# Substitutions in a minibinder against a bacterial pyrophosphokinase

The target was 2-amino-4-hydroxy-6-hydroxymethyldihydropteridine pyrophosphokinase from Campylobacterota.

Target sequence: MKKKLSPTLTLFYYSNFPKKFNNSSKKKYCVTIGIGGNIGNTKKIFDKLILCLKKDVRFTLLMTSPLLKNPPFGFLEQSDFLNGIIRLKTNLCPNAFLKAMQRYEKKFGRKRSFQDAPRTLDIDIIFFDNKKIDTKNLIIPHKNWANRESVIIPLKHMQNN

Starting minibinder sequence: SWEARFLRKQIKKALKKLKRLVKRVSPVAKSNKKFQVFVQRVEILLNVAEDFMIEQPLNADKLEQMLDAVKDMHKTVEKFAKEVKKERKKQ

Modelled complex:
Amino acid sequence: MKKKLSPTLTLFYYSNFPKKFNNSSKKKYCVTIGIGGNIGNTKKIFDKLILCLKKDVRFTLLMTSPLLKNPPFGFLEQSDFLNGIIRLKTNLCPNAFLKAMQRYEKKFGRKRSFQDAPRTLDIDIIFFDNKKIDTKNLIIPHKNWANRESVIIPLKHMQNN
Amino acid sequence: SWEARFLRKQIKKALKKLKRLVKRVSPVAKSNKKFQVFVQRVEILLNVAEDFMIEQPLNADKLEQMLDAVKDMHKTVEKFAKEVKKERKKQ
Repeated sequence: MKKKLSPTLTLFYYSNFPKKFNNSSKKKYCVTIGIGGNIGNTKKIFDKLILCLKKDVRFTLLMTSPLLKNPPFGFLEQSDFLNGIIRLKTNLCPNAFLKAMQRYEKKFGRKRSFQDAPRTLDIDIIFFDNKKIDTKNLIIPHKNWANRESVIIPLKHMQNN
Repeated sequence: SWEARFLRKQIKKALKKLKRLVKRVSPVAKSNKKFQVFVQRVEILLNVAEDFMIEQPLNADKLEQMLDAVKDMHKTVEKFAKEVKKERKKQ
């Protein structure tokens, strides 16, 4: 299913995006992450990521957004990306969680394993409960989360399911 | 909280100002396709941000960032509109 928001912005409703996993969890922290990739194999990569996260005992998936197809905002470039939101729970602290997400980016990106291979998965931490973190390595909430279409539009449509 | 209520009021004011600006620059957008697309995307973003703020319990830190984001978008729209007008004069 598709929903056009404009000539350049489209929401996709398929498979694991959106989905409510409805898992109970005693894990400490509710974390919201953004995922992104260029069009091509990105839908398959996102589905594989969901499978990996379901098997990873450090995480309990709560819900996902629909996916937004959009060009980069504010730079007038016309490149097609898919972006979505995943909400999950974890006991990991923010820095350990960041390292875990960076490992998933490497697993699906494969830039160094394939010379000149394009990046196929980006993961950003958007919210980590209500924490405010501003360190050299980590800024939470993600900078400019509210003025990025790739973040706020999927977030809005996740709440509306 | 009183901080969140205050910030929500400030965001509503900033959104109203930006919506007025978008209407005011609409004629400039008709003369430049890139600016036209940009304005359309800004309109969508503003509506989504407003609805998200109404529907979700946001703490003061997130509301402050939202206010900053709306103000930054206002400046970006102004800057782009000026550049489009300047390009028309050179042609």

All structures, and all judgments of whether a change strengthened, weakened or maintained binding, were computed rather than measured.

## The second helix

In trial 1, A49S improved predicted affinity over the starting design. Binder A49, in the second helix, had only grazed target I152, whereas serine also lay close to target A146. Elsewhere, binder K62 gained a hydrogen bond to the backbone of target D129. A small hydroxyl may suit this site, although such light contacts did not fully explain the gain. This variant became the reference, the best design so far and the basis for subsequent trials.

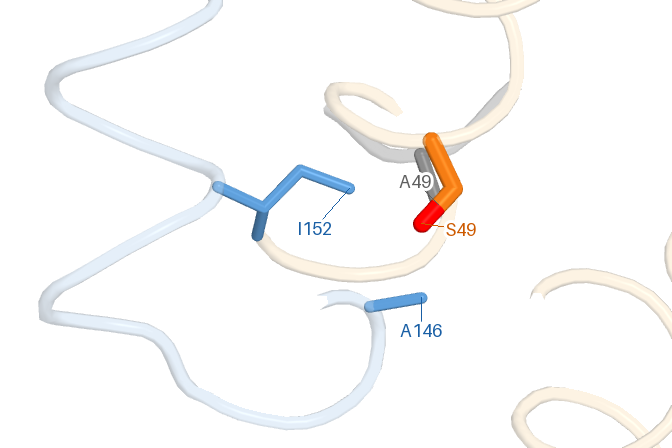
A49S beside target A146 and I152, with the old side chain in gray, the new one in orange and target residues in blue. Each close-up shows one of several predicted models, with close polar atoms joined by dashes; the text goes by what most predictions agree on, which may be fewer bonds.

In trial 2, F38P/R41E was predicted to be highly detrimental to binding, and the variant could not be placed reliably on the target. In the reference, binder R41 formed a salt bridge with target E149, so glutamate would have brought like charges together. Binder F38 had no persistent contact, but proline could have distorted the second helix. Either substitution might have caused the loss, and neither was kept.

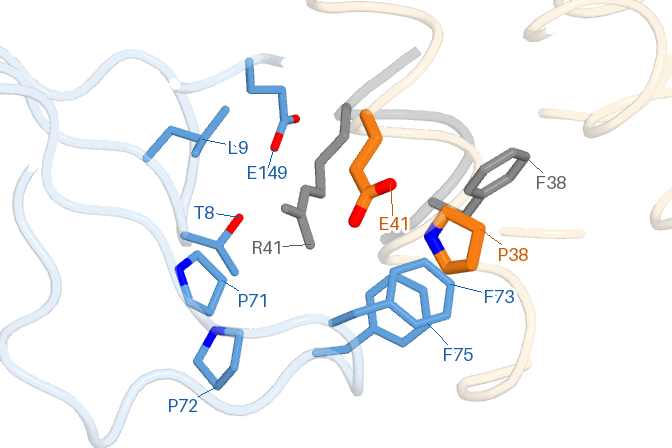
F38P/R41E superimposed on the reference pose, near target P71, P72, F73 and E149.

In trial 3, K34I/V48I was expected to bind worse than the reference. Binder position 34 made no lasting contact as either residue, while I48 met the same target residues as valine had: I152, I153 and K156. The bond from binder K62 to target D129 disappeared. The extra bulk at 48 may have shifted the fit, but its effect was not separated from that of K34I. Both were discarded.

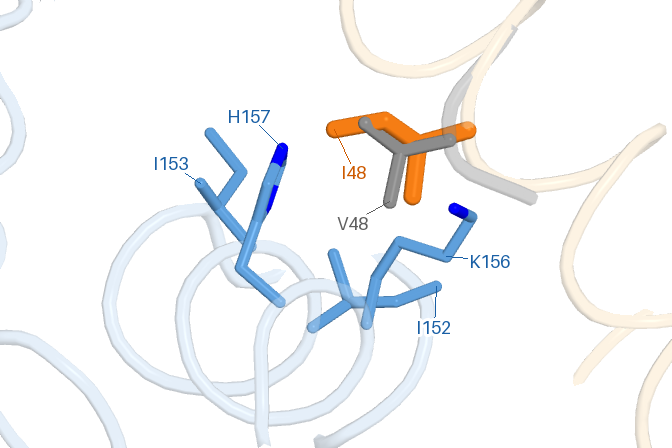
V48I against target I152, I153, K156 and H157.

## The third helix and neighboring positions

In trial 4, the binder with K62N/A69V was predicted to bind far less avidly than the reference, and no dependable model of the complex emerged. Binder K62 had rested against target F127 and W145 while hydrogen bonding to N130 and the D129 backbone, a reach that asparagine probably could not match. Binder A69 had fitted against target A146 and N147, where branched valine may have lacked room. The pair was not retained.

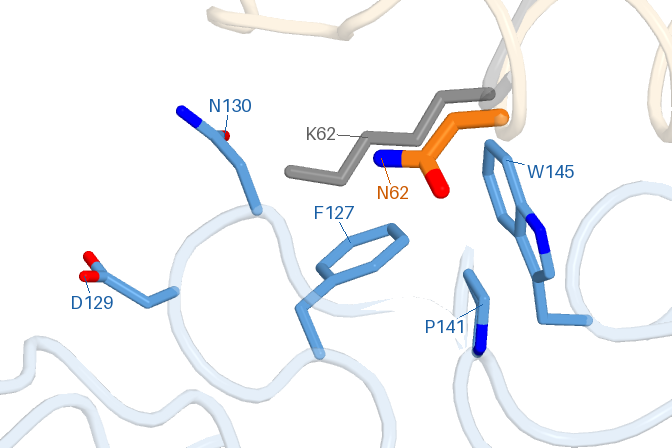
K62N among target F127, D129, N130, P141 and W145.

Following F6Y/K19E/S49A/K62Q in trial 5, the modelled complex showed severely impaired binding. Binder positions 6 and 19, in the first helix, had no stable target contact before or after. S49A undid the earlier favorable substitution. Binder Q62 still lay against target F127 and W145 but lost the hydrogen bonds to D129 and N130, and binder N59 also parted from target N130. New polar contacts from binder D51 and Q65 did not compensate. The lysine's charged tip may have mattered, although this trial did not isolate it. The reference stood.

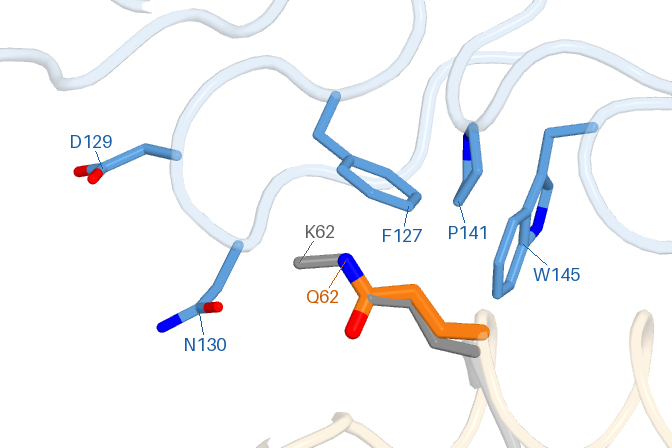
K62Q with target F127, D129, N130, P141 and W145.

## The central contacts and their flanks

In trial 6, introducing F38V/L45M/S49M/Q65N had essentially no effect on predicted binding. Binder M45 extended leucine's contact with target E149 to N147, I152 and I153, whereas M49, like serine, only brushed target A146 and I152. Binder N65 preserved the hydrogen bond to target W145, and position 38 remained disengaged. Gains may have offset losses elsewhere, which included the bond from binder K62 to target D129. That bond therefore appeared dispensable. None of these substitutions was carried forward.

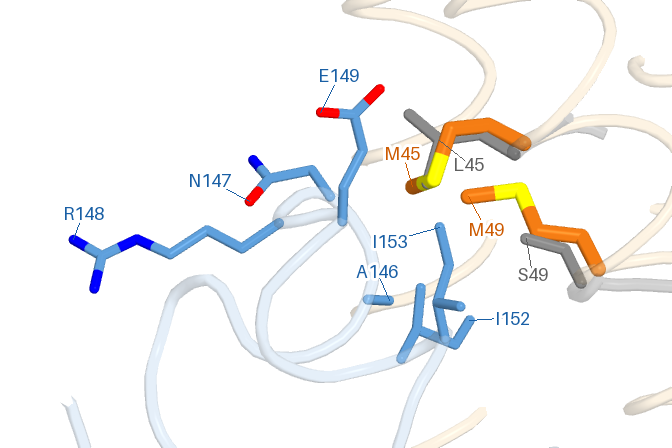
L45M and S49M near target A146, N147, E149, I152 and I153.

In trial 7, Q40L brought no appreciable departure from the reference in predicted affinity. Both side chains at this second-helix position merely skimmed target P7, so leucine presumably found little hydrophobic surface to bury against. Glutamine was kept.

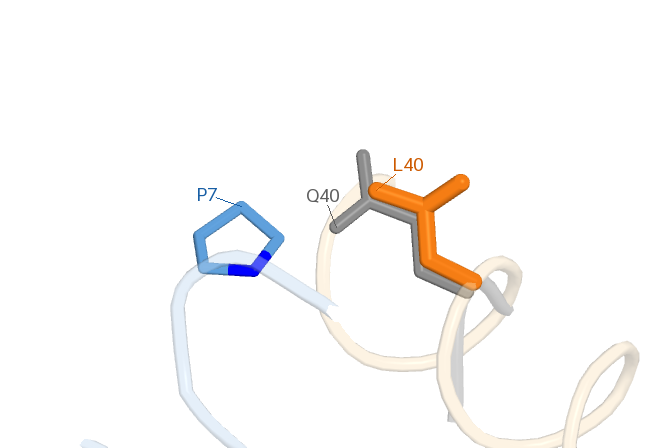
Q40L beside target P7.

In trial 8, L45F was strongly detrimental to computed binding. Binder L45 had nestled against target E149, but phenylalanine lost that contact and made only glancing ones with target A146 and N147. The bond from binder K62 to target D129 was also lost, although binder D51 gained a salt bridge with target K156. Since flexible methionine had been tolerated, the broad, rigid ring probably fitted poorly. The substitution was discarded.

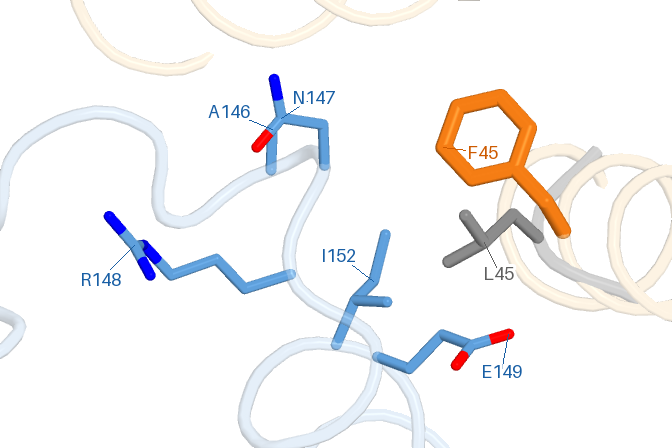
L45F near target A146, N147, E149 and I152.

In trial 9, F38I/A69L was expected to bind far worse than the reference, and its placement on the target was uncertain. Binder F38 had no sustained contact in the reference, whereas A69 faced target A146 and N147 directly. Together with trial 4, this suggested that larger side chains at 69 crowded the target, although neither trial changed that position alone. The reference was retained.

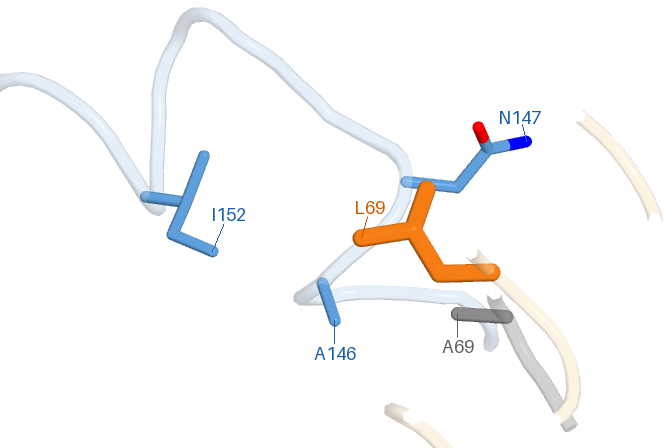
A69L facing target A146, N147 and I152.

In trial 10, the binder with V37E/D51E was predicted to bind more avidly than the reference. Binder V37 had scarcely reached target T8, but glutamate lay against it and formed a hydrogen bond. Further along the second helix, E51 added a salt bridge to the existing contact with target K156, and binder R41 gained contact with target P71. Glutamate's length plausibly helped at both sites, though the contributions were not separated. This variant became the reference.

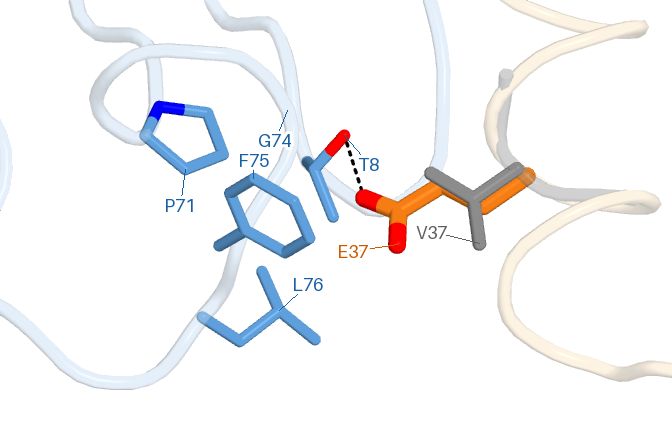
V37E near target T8, P71 and F75.

## The connecting loop and adjoining helices

Following M53L/N59T in trial 11, the complex showed impaired binding in the prediction. Binder position 53 had no persistent target contact either way. In the loop between the second and third helices, T59 sat more closely against target N130 than asparagine had. However, binder K62 lost its hydrogen bond to that residue, and binder M66 lost contact with target W145. These losses may have outweighed a new bond from binder Q65 to the backbone of target P141. Neither substitution was kept.

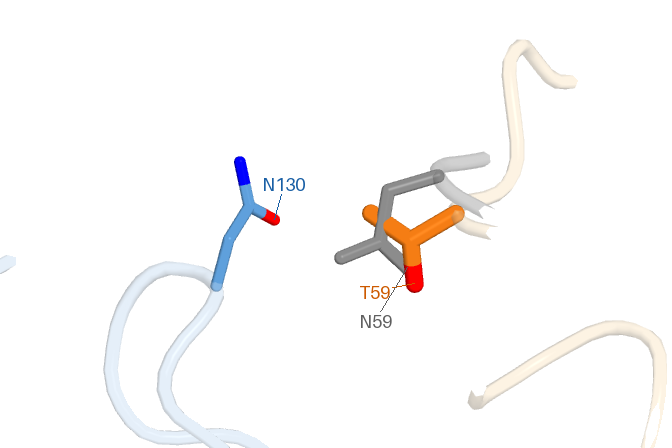
N59T beside target N130.

When introduced in trial 12, Q40D/L45T/A69G/D72E improved predicted binding. Binder T45 contacted target N147 in place of E149, and the backbone of binder G69 hydrogen bonded to the same asparagine. Binder D40 and E72 made no lasting contacts. Elsewhere, binder S49 bonded to the backbone of target A146, while binder F52 and L58 reached target I152 and W145, respectively. Binder I44 withdrew from target L5 and S6, and binder Q65 lost its bond to target W145. Smaller residues at 45 and 69 may have let the helices settle closer around target A146 and N147, but no single substitution could be credited. All four entered the new reference.

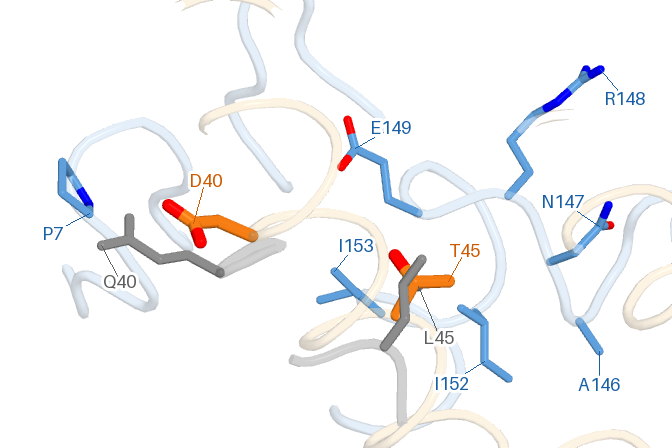
L45T and Q40D with target P7, A146, N147 and E149.

In trial 13, V48A left computed affinity about level with the reference. Alanine retained valine's contacts with target I152, I153 and K156, and binder I44 gained contacts with target L5 and I153, perhaps compensating for the smaller side chain. Valine was kept.

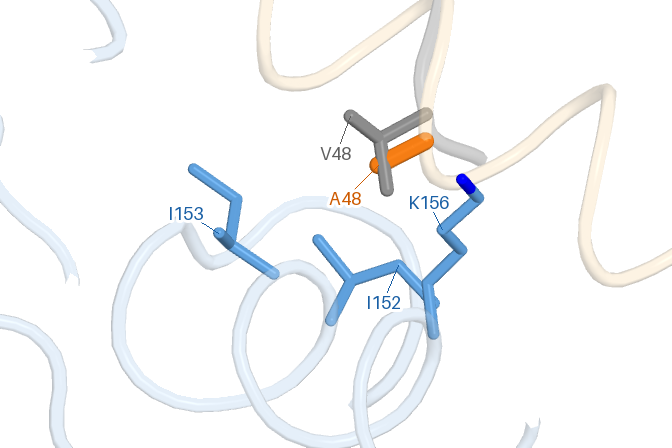
V48A against target I152, I153 and K156.

In trial 14, R41M/E51K was predicted to be very detrimental to binding, and no reliable bound arrangement was obtained. Binder R41 had formed a salt bridge with target E149, hydrogen bonded to the backbone of target P71 and lain against target L9 and F73. Methionine could supply neither polar interaction. E51K replaced the salt-bridge partner of target K156 with a like charge. Either change could have been responsible, and both were discarded.

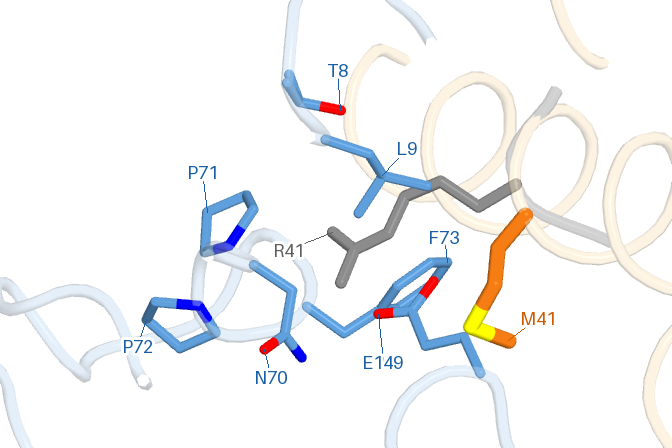
R41M superimposed on the reference pose, near target L9, P71, F73 and E149.

In trial 15, Q56N was expected to bind about as well as the reference. Binder Q56, in the loop, had leaned against target Q159, whereas the shorter asparagine hydrogen bonded to it, apparently an even exchange. The substitution was not adopted.

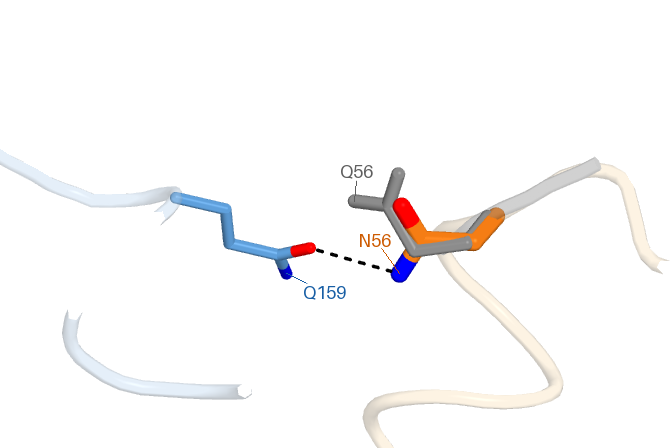
Q56N beside target Q159.

## The whole interface

The best design was that of trial 12, carrying V37E/Q40D/L45T/A49S/D51E/A69G/D72E. It was predicted to bind far better than the starting design, and its interface was modelled with confidence.

Final sequence: SWEARFLRKQIKKALKKLKRLVKRVSPVAKSNKKFQEFVDRVEITLNVSEEFMIEQPLNADKLEQMLDGVKEMHKTVEKFAKEVKKERKKQ

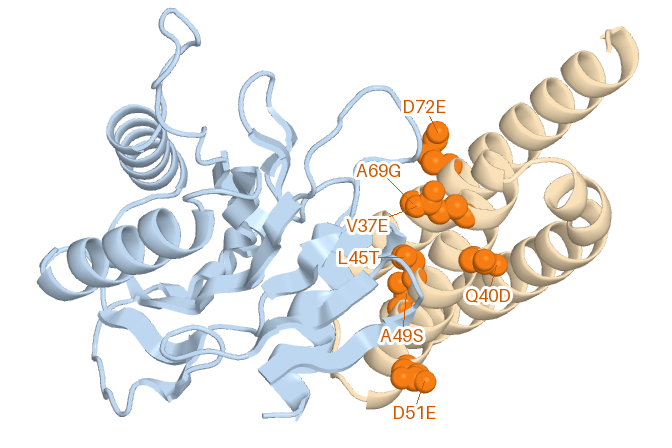
The final complex, with the target in pale blue, the binder in pale orange and side chains that differ from the start as orange spheres.

The predictions favored an interface carried by the binder's second and third helices. Its hydrophobic contacts came from binder V48, F52, L58 and M66 against target W145, I152, I153 and L155, although of these binder positions only 48 was varied. Long charged side chains surrounded them: binder R41 paired with target E149, binder E51 and E55 with target K156, binder E37 with target T8, and binder K62 with target F127, N130 and W145. Opposite target A146 and N147, the predictions favored small binder residues, namely threonine at 45, serine at 49 and glycine at 69. Only the serine's benefit was shown in isolation.

The predictions clearly disfavored phenylalanine at binder position 45. Less directly, because the substitutions came in combination, they argued against enlarging 69, shortening and neutralizing K62, removing the positive charge at 41, reversing the charge at 51, or placing proline in the second helix. Leucine at 40, alanine at 48 and asparagine at 56 were tolerated but offered no predicted gain.